# Tuning a minibinder against a DUF4352 protein

The target is a DUF4352 domain-containing protein from Flavobacteriaceae.

Target sequence: MNQLTISISLILKKINEELMKKTFLILLIVPLLSFSQKNIGIEDKFKITESIEAFSTGILFSKRVEISTTPTGTNVEKAEKGYKFLEMMIRMKNITKITQSLDLAKFQLVDEKSTVYTPNLCQANNLNKIYCDKFDFKLKKNKKKFILITFSPLIPDDISIKTIRYDGVDIYEFKE

Starting minibinder: MVEIREYKNQIFINVKLENAEVIELISMDDGKYDINIVIKRPGEIPELAAVEVATEEQVVDTVGKYVRKGAQ

The predicted pose of the binder on its target:
């Protein structure tokens, strides 16, 4: 475990202790070796297109997903037993000198059983989620943008994502 | 519950609080640290933040800042 990870663990432990003093819930951090469908970071940058790179990409598995339908509230959807919501947090950079566009609806995730998951809702910043096929994604020269994508359909428990695909092309394969 | 995973040049953090979940992905890119944050609260729009910092101390400060924000 490197020095940065140790320092992060210490600040999180301190914060947890502060929070425990304010609640009656004693269920502490259980240092379980959590298993199965883990959130996964990507070790290297990869090209989505010749003009746009992804860097700092994570796959999320959640039993609940917040879906905003109004400025004042968010509907929370719960996954059926045996299933999870599949999401991707992705930060992208325009590596060219001209404004680039990307159709977020062309992303796909492919699991180890070859099931394909397609984008449903896309969110940038603290804005409401909108359908990914209506998201006007543009990046000016050297700009970066962070997007949270919710996919459909739900993914079965214990199934891993193997591949990130864009516009029919496999652009990244998870090695683990 | 707190989960921390280290994978090469990335650190993934998932902090489940009483009324929030804070997810942070830290990566090194060109000698800098990129921190991408998602804070999820029931009934609220997820809060997204992306921060670039230069030092490990700044990374620790940022991680703590957003976890505390999730705990509000």
């Amino acid at each position: 475990m490197n020095q940065l990870t140790i320092s992060i663990s210490l600040i999180l432990k301190k914060i947890n202790e502060e929070l425990m003093k304010k609640t009656f819930l004693i269920l502490l951090i259980v240092p379980l070796l959590s298993f199965s469908q883990k959130n996964i970071g990507i070790e290297d940058k990869f090209k989505i297109t010749e003009s746009i790179e992804a860097f700092s990409t994570g796959i999320l598995f959640s039993k609940r997903v917040e879906i905003s339908t109004t400025p004042t509230g968010t509907n929370v959807e719960k996954a059926e037993k045996g299933y999870k919501f599949l999401e991707m947090m992705i930060r992208m950079k325009n590596i060219t000198k001209i404004t680039q566009s990307l159709d977020l609806a062309k992303f796909q995730l492919v699991d180890e059983k070859s099931t394909v998951y397609t984008p449903n809702l896309c969110q940038a910043n603290n804005l409401n989620k909108i359908y990914c096929d209506k998201f006007d994604f543009k990046l000016k020269k050297n700009k970066k943008k962070f997007i949270l994508i919710t996919f459909s359909p739900l993914i079965p428990d214990d199934i891993s994502i193997k591949t990130i695909r864009y516009d029919g092309v496999d652009i990244y394969e998870f090695k683990e | 519950m707190v989960e921390i995973r280290e994978y090469k040049n990335q650190i993934f953090i998932n902090v489940k609080l009483e009324n929030a979940e804070v997810i942070e992905l830290i990566s090194m890119d060109d000698g800098k640290y990129d921190i991408n944050i998602v804070i999820k609260r029931p009934g609220e729009i997820p809060e997204l933040a992306a921060v670039e910092v230069a030092t490990e101390e700044q990374v620790v400060d940022t991680v703590g800042k957003y976890v505390r924000k999730g705990a509000q």

Every structure and binding effect here comes from computation, and none has been measured.

## Step 1: I26V/D29Y/A71L

On the binder's third strand, I26 grazes target I8 and D29 forms a salt bridge with target K45. A71, at the end of the binder's helix, rests on target L19.

The variant comes out far ahead in the prediction and becomes the parent. The pose shifts. Y29 packs against target K45 and F55 and hydrogen-bonds to the S56 backbone, L71 reaches target K22 as well as L19, and V26 only brushes target I6. The larger side chains plausibly cover more surface, though no single substitution can take the credit.

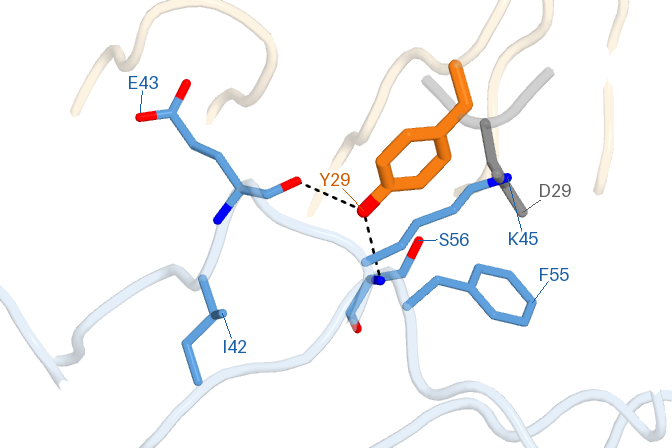
D29Y near target K45, F55 and S56, with the old side chain in gray, the new one in orange and target residues in blue. Dashes in these pictures mark polar contacts in a single prediction; some don't hold up in repeat predictions, and the text doesn't count them.

## Step 2: F12L/Y29D/N36D

Binder F12, on the second strand, lies across target N39, I40, G41, G58, L60 and M89. Y29 covers target K45 and F55, while N36, on the fourth strand, hydrogen-bonds to target R91 and the S56 backbone.

This combination ranks worse. L12 retains only target N39 and I40. D29 pairs with target K45, K93 and K144, and D36 with R91, but these salt bridges apparently cannot make up for the lost aromatic packing.

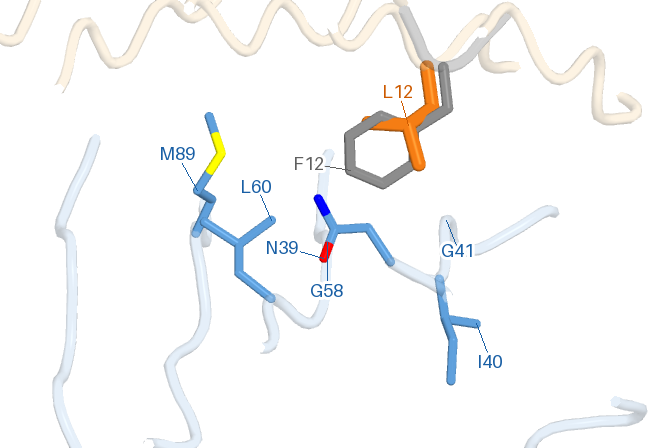
F12L beside target N39, I40, G41, G58, L60 and M89.

## Step 3: K40R

K40, on the binder's fourth strand, makes a salt bridge with target E87 and a hydrogen bond to S62.

Arginine ranks better and is carried forward. It keeps the E87 bridge, although it loses the S62 bond and sits near the positively charged target K129. Its broad guanidinium group may suit the carboxylate better, but the contacts alone do not explain the gain.

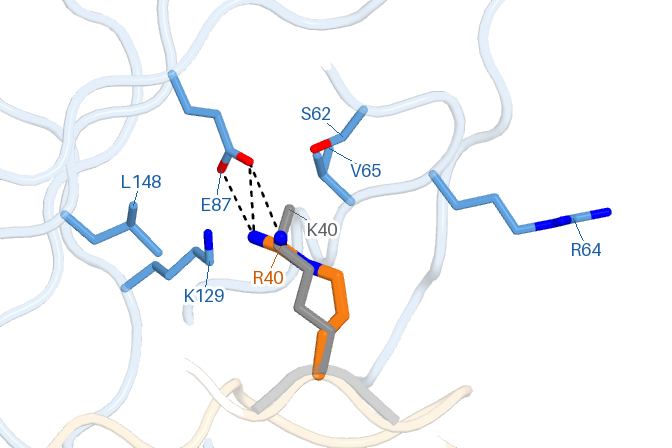
K40R with target S62, E87 and K129 among its surroundings.

## Step 4: E44Q

Binder E44 sits in a loop and makes only glancing contact with target E66.

The prediction puts the neutral version behind the parent. Q44 skims target E66 and T74, while farther away binder Y7 loses its hold on target G41 and K8 gains a salt bridge with target E43. Removing an acid beside another acid might seem helpful, and the local contacts offer no clear reason for the drop.

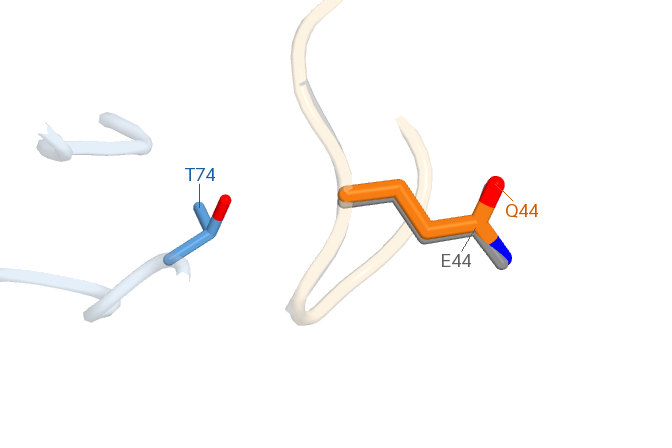
E44Q next to target T74.

## Step 5: Y7D/V63K/V67T

Y7, on the binder's first strand, packs against target G41 and E43 and hydrogen-bonds to the G41 backbone. V63 and V67, on the binder's helix, both touch target I15.

The design ranks far worse, with no reliable binding arrangement predicted. A charge and a hydroxyl probably make poor partners for the greasy I15, and aspartate at position 7 could repel target E43.

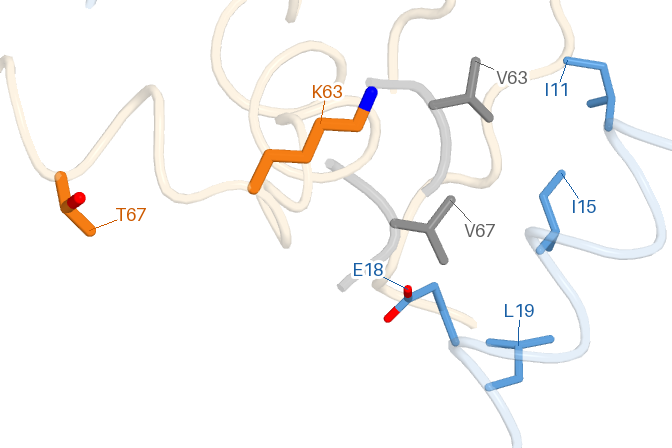
V63K and V67T, overlaid on the parent's pose, near target I11, I15, E18 and L19.

## Step 6: V60A

In the parent, V60 on the binder's helix leans against target K14.

Alanine comes out behind in the prediction. It still touches target K14 and adds L10, but binder Y7 loses its contacts with target G41 and E43. The smaller side chain may let the helix settle differently, with consequences elsewhere in the interface.

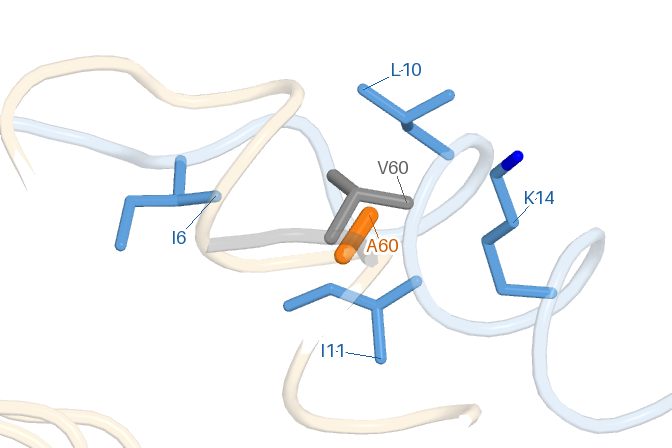
V60A facing target I6, L10, I11 and K14.

## Step 7: I4R/I37L/V38P

Binder I4, on the first strand, packs against target I8 and L12. On the fourth strand, I37 just reaches target F146 and V38 rests on M89.

The variant falls far behind in the prediction, and its placement on the target is uncertain. Arginine brings charge to a hydrophobic contact, while proline removes a backbone NH that a strand normally uses for pairing. Either could be responsible.

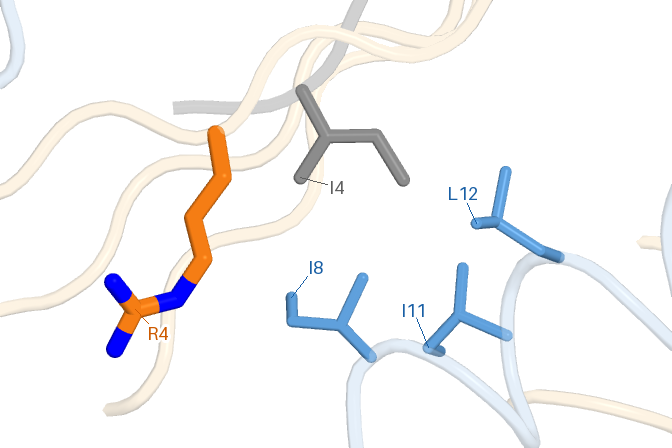
I4R, overlaid on the parent's pose, beside target I8, I11 and L12.

## Step 8: N9R/Q10E/R40A

Binder N9, in a loop, hydrogen-bonds with target E43, and neighbouring Q10 bonds to the target's I42 backbone while touching G41 and E43. R40 holds the salt bridge to target E87.

These substitutions rank far worse and yield no trustworthy model of the complex. Alanine cannot pair with E87, and glutamate at position 10 would put an acid close to target E43, so there are several plausible causes.

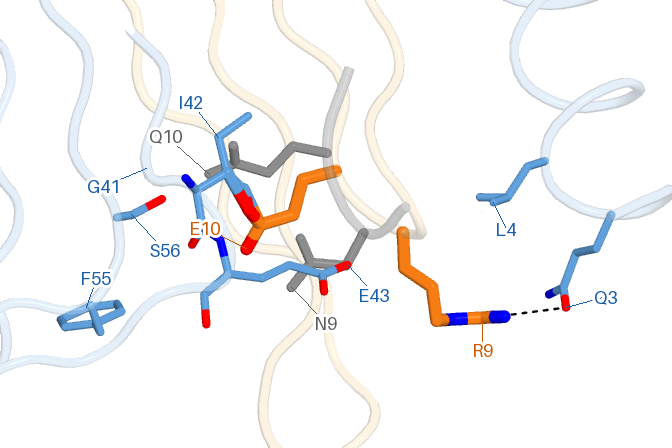
N9R and Q10E with target G41, I42 and E43 among the residues drawn.

## Step 9: D30E

D30, in a binder loop, has only a faint contact with target N2.

The longer acid ranks worse. E30 finds no lasting partner, and binder K8 loses its backbone hydrogen bonds to target L4 and E43. An effect on loop shape is possible, but the contacts leave the cause unclear.

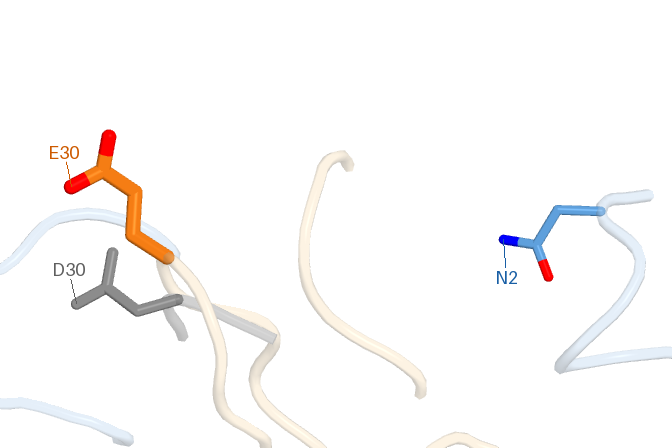
D30E near target N2.

## Step 10: V26I/S27D/R68H

Binder V26 brushes target I6, and S27 hydrogen-bonds to target S56. On the binder's helix, R68 forms a salt bridge with target E18 and packs against K22.

In the prediction this variant lands far behind, without a dependable pose. Histidine is shorter than arginine and mostly neutral, so it probably gives up the E18 bridge, while aspartate may fit poorly beside S56. Isoleucine at 26 was tolerated in the starting design, making it a less likely culprit.

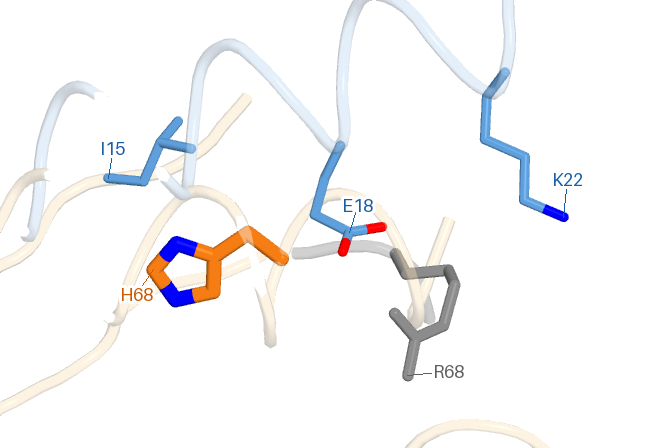
R68H, overlaid on the parent's pose, near target I15, E18 and K22.

## Step 11: F12W/L25N/Y29A

Binder F12 spans the target patch around G58, L60 and M89. On the third strand, L25 packs against target S56, T57 and M89, and Y29 covers K45 and F55.

The result ranks far worse. Despite its size, W12 touches only target G41, G58 and M89. N25 trades its packing for a hydrogen bond to target S56, and A29 has no stable contact. Thinner packing at all three positions is the likely explanation.

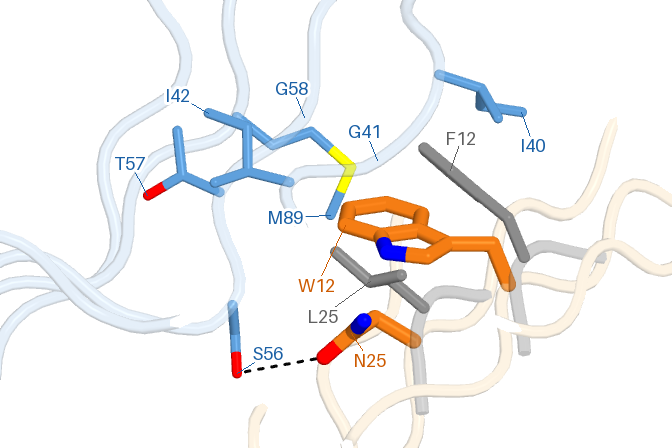
F12W and L25N around target G41, S56, T57, G58 and M89.

## Step 12: K8I/F12Y/Y33T

The backbone of binder K8, in a loop, hydrogen-bonds to target L4 and E43. F12 sits against target L60 and M89, and Y33, on the fourth strand, packs on target L4 and I6.

This set comes out far behind in the prediction, with no convincing docked structure. A hydroxyl may be unwelcome in the F12 patch, threonine offers much less surface than tyrosine, and branched isoleucine could strain the loop.

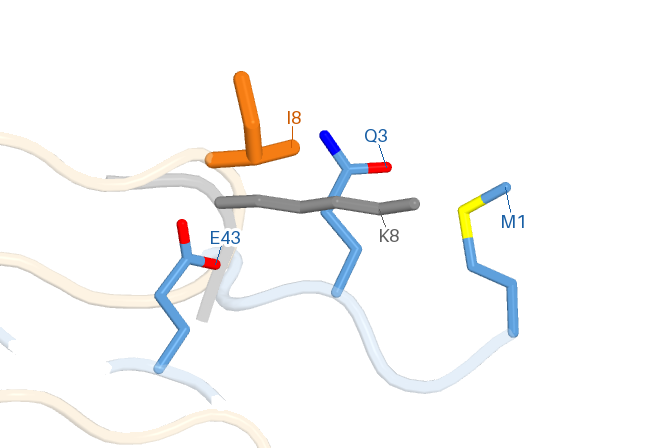
K8I, overlaid on the parent's pose, with target M1, Q3 and E43.

## Step 13: V38I/P42E/L71A

Binder V38 touches target M89, P42 lies in a loop without a regular partner, and L71 packs against target L19 and K22.

The variant ranks far worse, and where it would sit is unresolved. Alanine shortens the helix's reach and losing proline may loosen the loop. The starting design docked with A71, however, so that reversal is unlikely to explain everything.

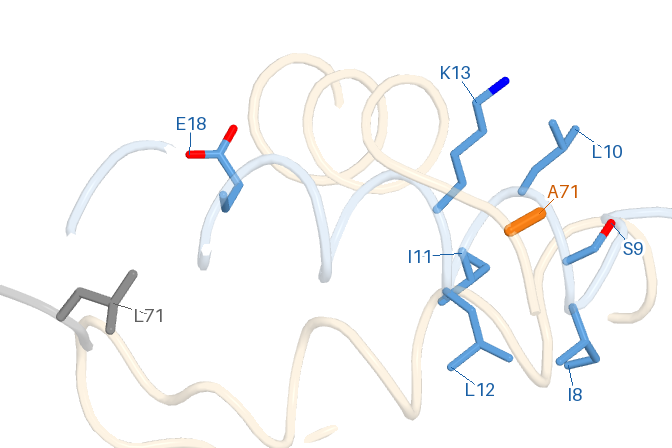
L71A, overlaid on the parent's pose, with target residues I8 through K13 and E18.

## Step 14: I23M/Y33F/N36K

I23, on the binder's third strand, packs against target L60, and Y33 against target L4 and I6. N36 hydrogen-bonds to target R91 and the S56 backbone.

The prediction places this design far behind and gives it no credible pose. The first two substitutions are fairly conservative, so suspicion falls on K36, which would bring a positive charge up against target R91. Its effect is not isolated here.

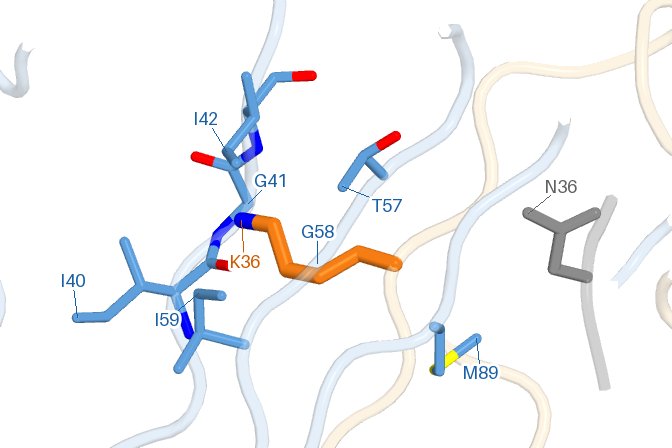
N36K, overlaid on the parent's pose, with target T57, G58 and M89 among the residues drawn.

## Step 15: Y7S/L25F/N36L

Binder Y7 contacts target G41 and E43, L25 rests on target S56, T57 and M89, and N36 bonds to target S56 and R91.

Together they rank worse. S7 has no persistent contact, F25 moves onto target T57 and G58, and binder F12 loses target M89. L36 packs well but cannot make asparagine's side-chain hydrogen bonds. Extra hydrophobic bulk seems a poor replacement for those specific interactions.

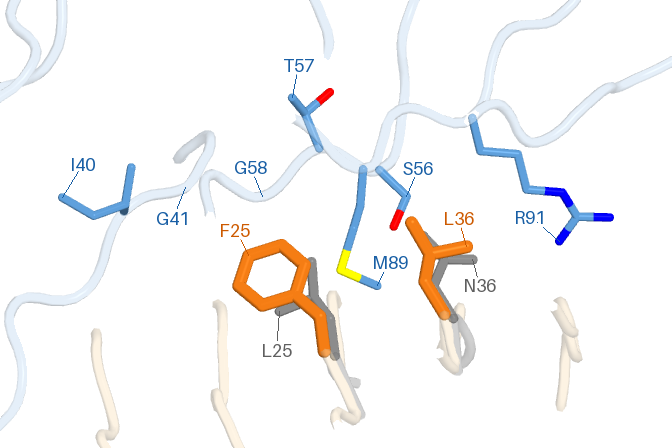
L25F and N36L near target S56, T57, G58, M89 and R91.

## Step 16: R5K/Q10Y/P42M

R5, on the binder's first strand, hydrogen-bonds to the target's N39 backbone. Q10 bonds to the target's I42 backbone and touches G41 and E43, while P42 has no consistent contact.

This variant comes out ahead in the prediction and becomes the parent. In a shifted pose, K5 keeps the N39 bond and adds a salt bridge to target E176. Y10 hydrogen-bonds to E176 and the target's G41 backbone, and M42 merely grazes target R64 and E66. Engaging E176 is a plausible source of the gain, though the three effects cannot be separated.

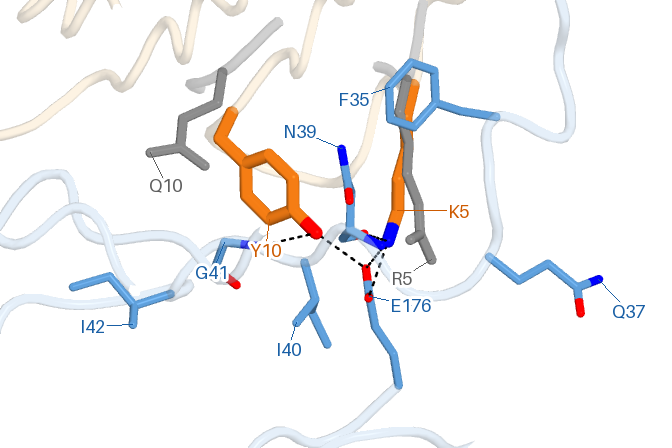
R5K and Q10Y near target N39, G41, I42 and E176.

## Step 17: I11V

I11, on the binder's second strand, packs against L4, T5 and I8 of the target's N-terminal helix.

Removing one methyl group makes the design rank far worse. V11 loses target L4 and scarcely reaches T5 and I8. With no other substitution involved, this strongly suggests that the site needs isoleucine's full reach.

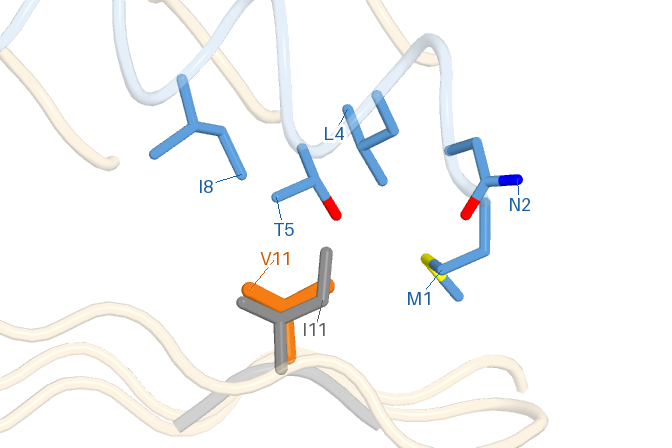
I11V beside target L4, T5 and I8.

## Step 18: L25I/E44Q/A50M

Binder L25 packs against target T57 and M89, and E44 skims target E66, T69 and T74. A50, on the fifth strand, touches target R91.

The combination comes out far behind in the prediction. I25 adds target S56, M50 adds F146, and Q44 only brushes E66. Elsewhere, binder K5 loses its bond to target N39, and E6 its bond to target T5. The added packing may disturb the wider fit, and E44Q already ranked worse alone in step 4.

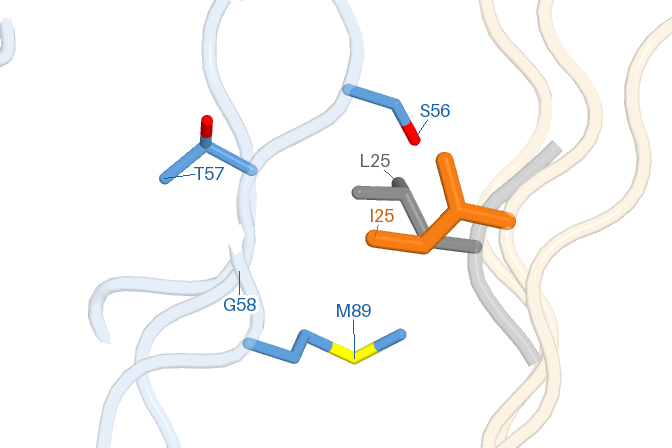
L25I near target S56, T57, G58 and M89.

## The resulting design

The best design is the parent from step 16, carrying R5K/Q10Y/I26V/D29Y/K40R/P42M/A71L. It ranks far better than the start, and its interface is predicted with confidence.

Final sequence: MVEIKEYKNYIFINVKLENAEVIELVSMYDGKYDINIVIRRMGEIPELAAVEVATEEQVVDTVGKYVRKGLQ

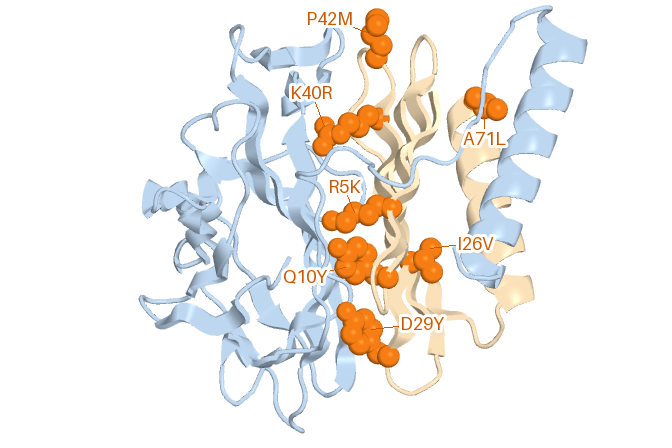
The final complex, with the target in pale blue, the binder in pale orange and side chains that differ from the start as orange spheres.

## What this target wants

The predictions favor hydrophobic side chains along the target's N-terminal helical stretch, from L4 to L19. Binder I11 has the clearest support, and valine beats alanine at 60. Binder I4, Y33, V63, V67 and L71 line the same stretch, although they were only varied in combinations.

Against the target's sheet and adjoining loops, the favored binder residues are phenylalanine at 12, leucine at 25, tyrosine at 29 and asparagine at 36. Every variant replacing one of these ranks worse, always with other substitutions present. The model also places binder L48 against target F146 and L148, a contact left untested.

For polar contacts, the predictions favor arginine over lysine at binder position 40, opposite target E87. They also favor the design with K5 and Y10 facing target E176, and retain binder R68 opposite target E18.

They discourage shrinking well-packed side chains, putting charge on hydrophobic patches or beside a like charge on the target, and introducing proline into a strand. Even the lightly touching binder residues D30 and E44 are better left alone, since conservative substitutions at each come out behind.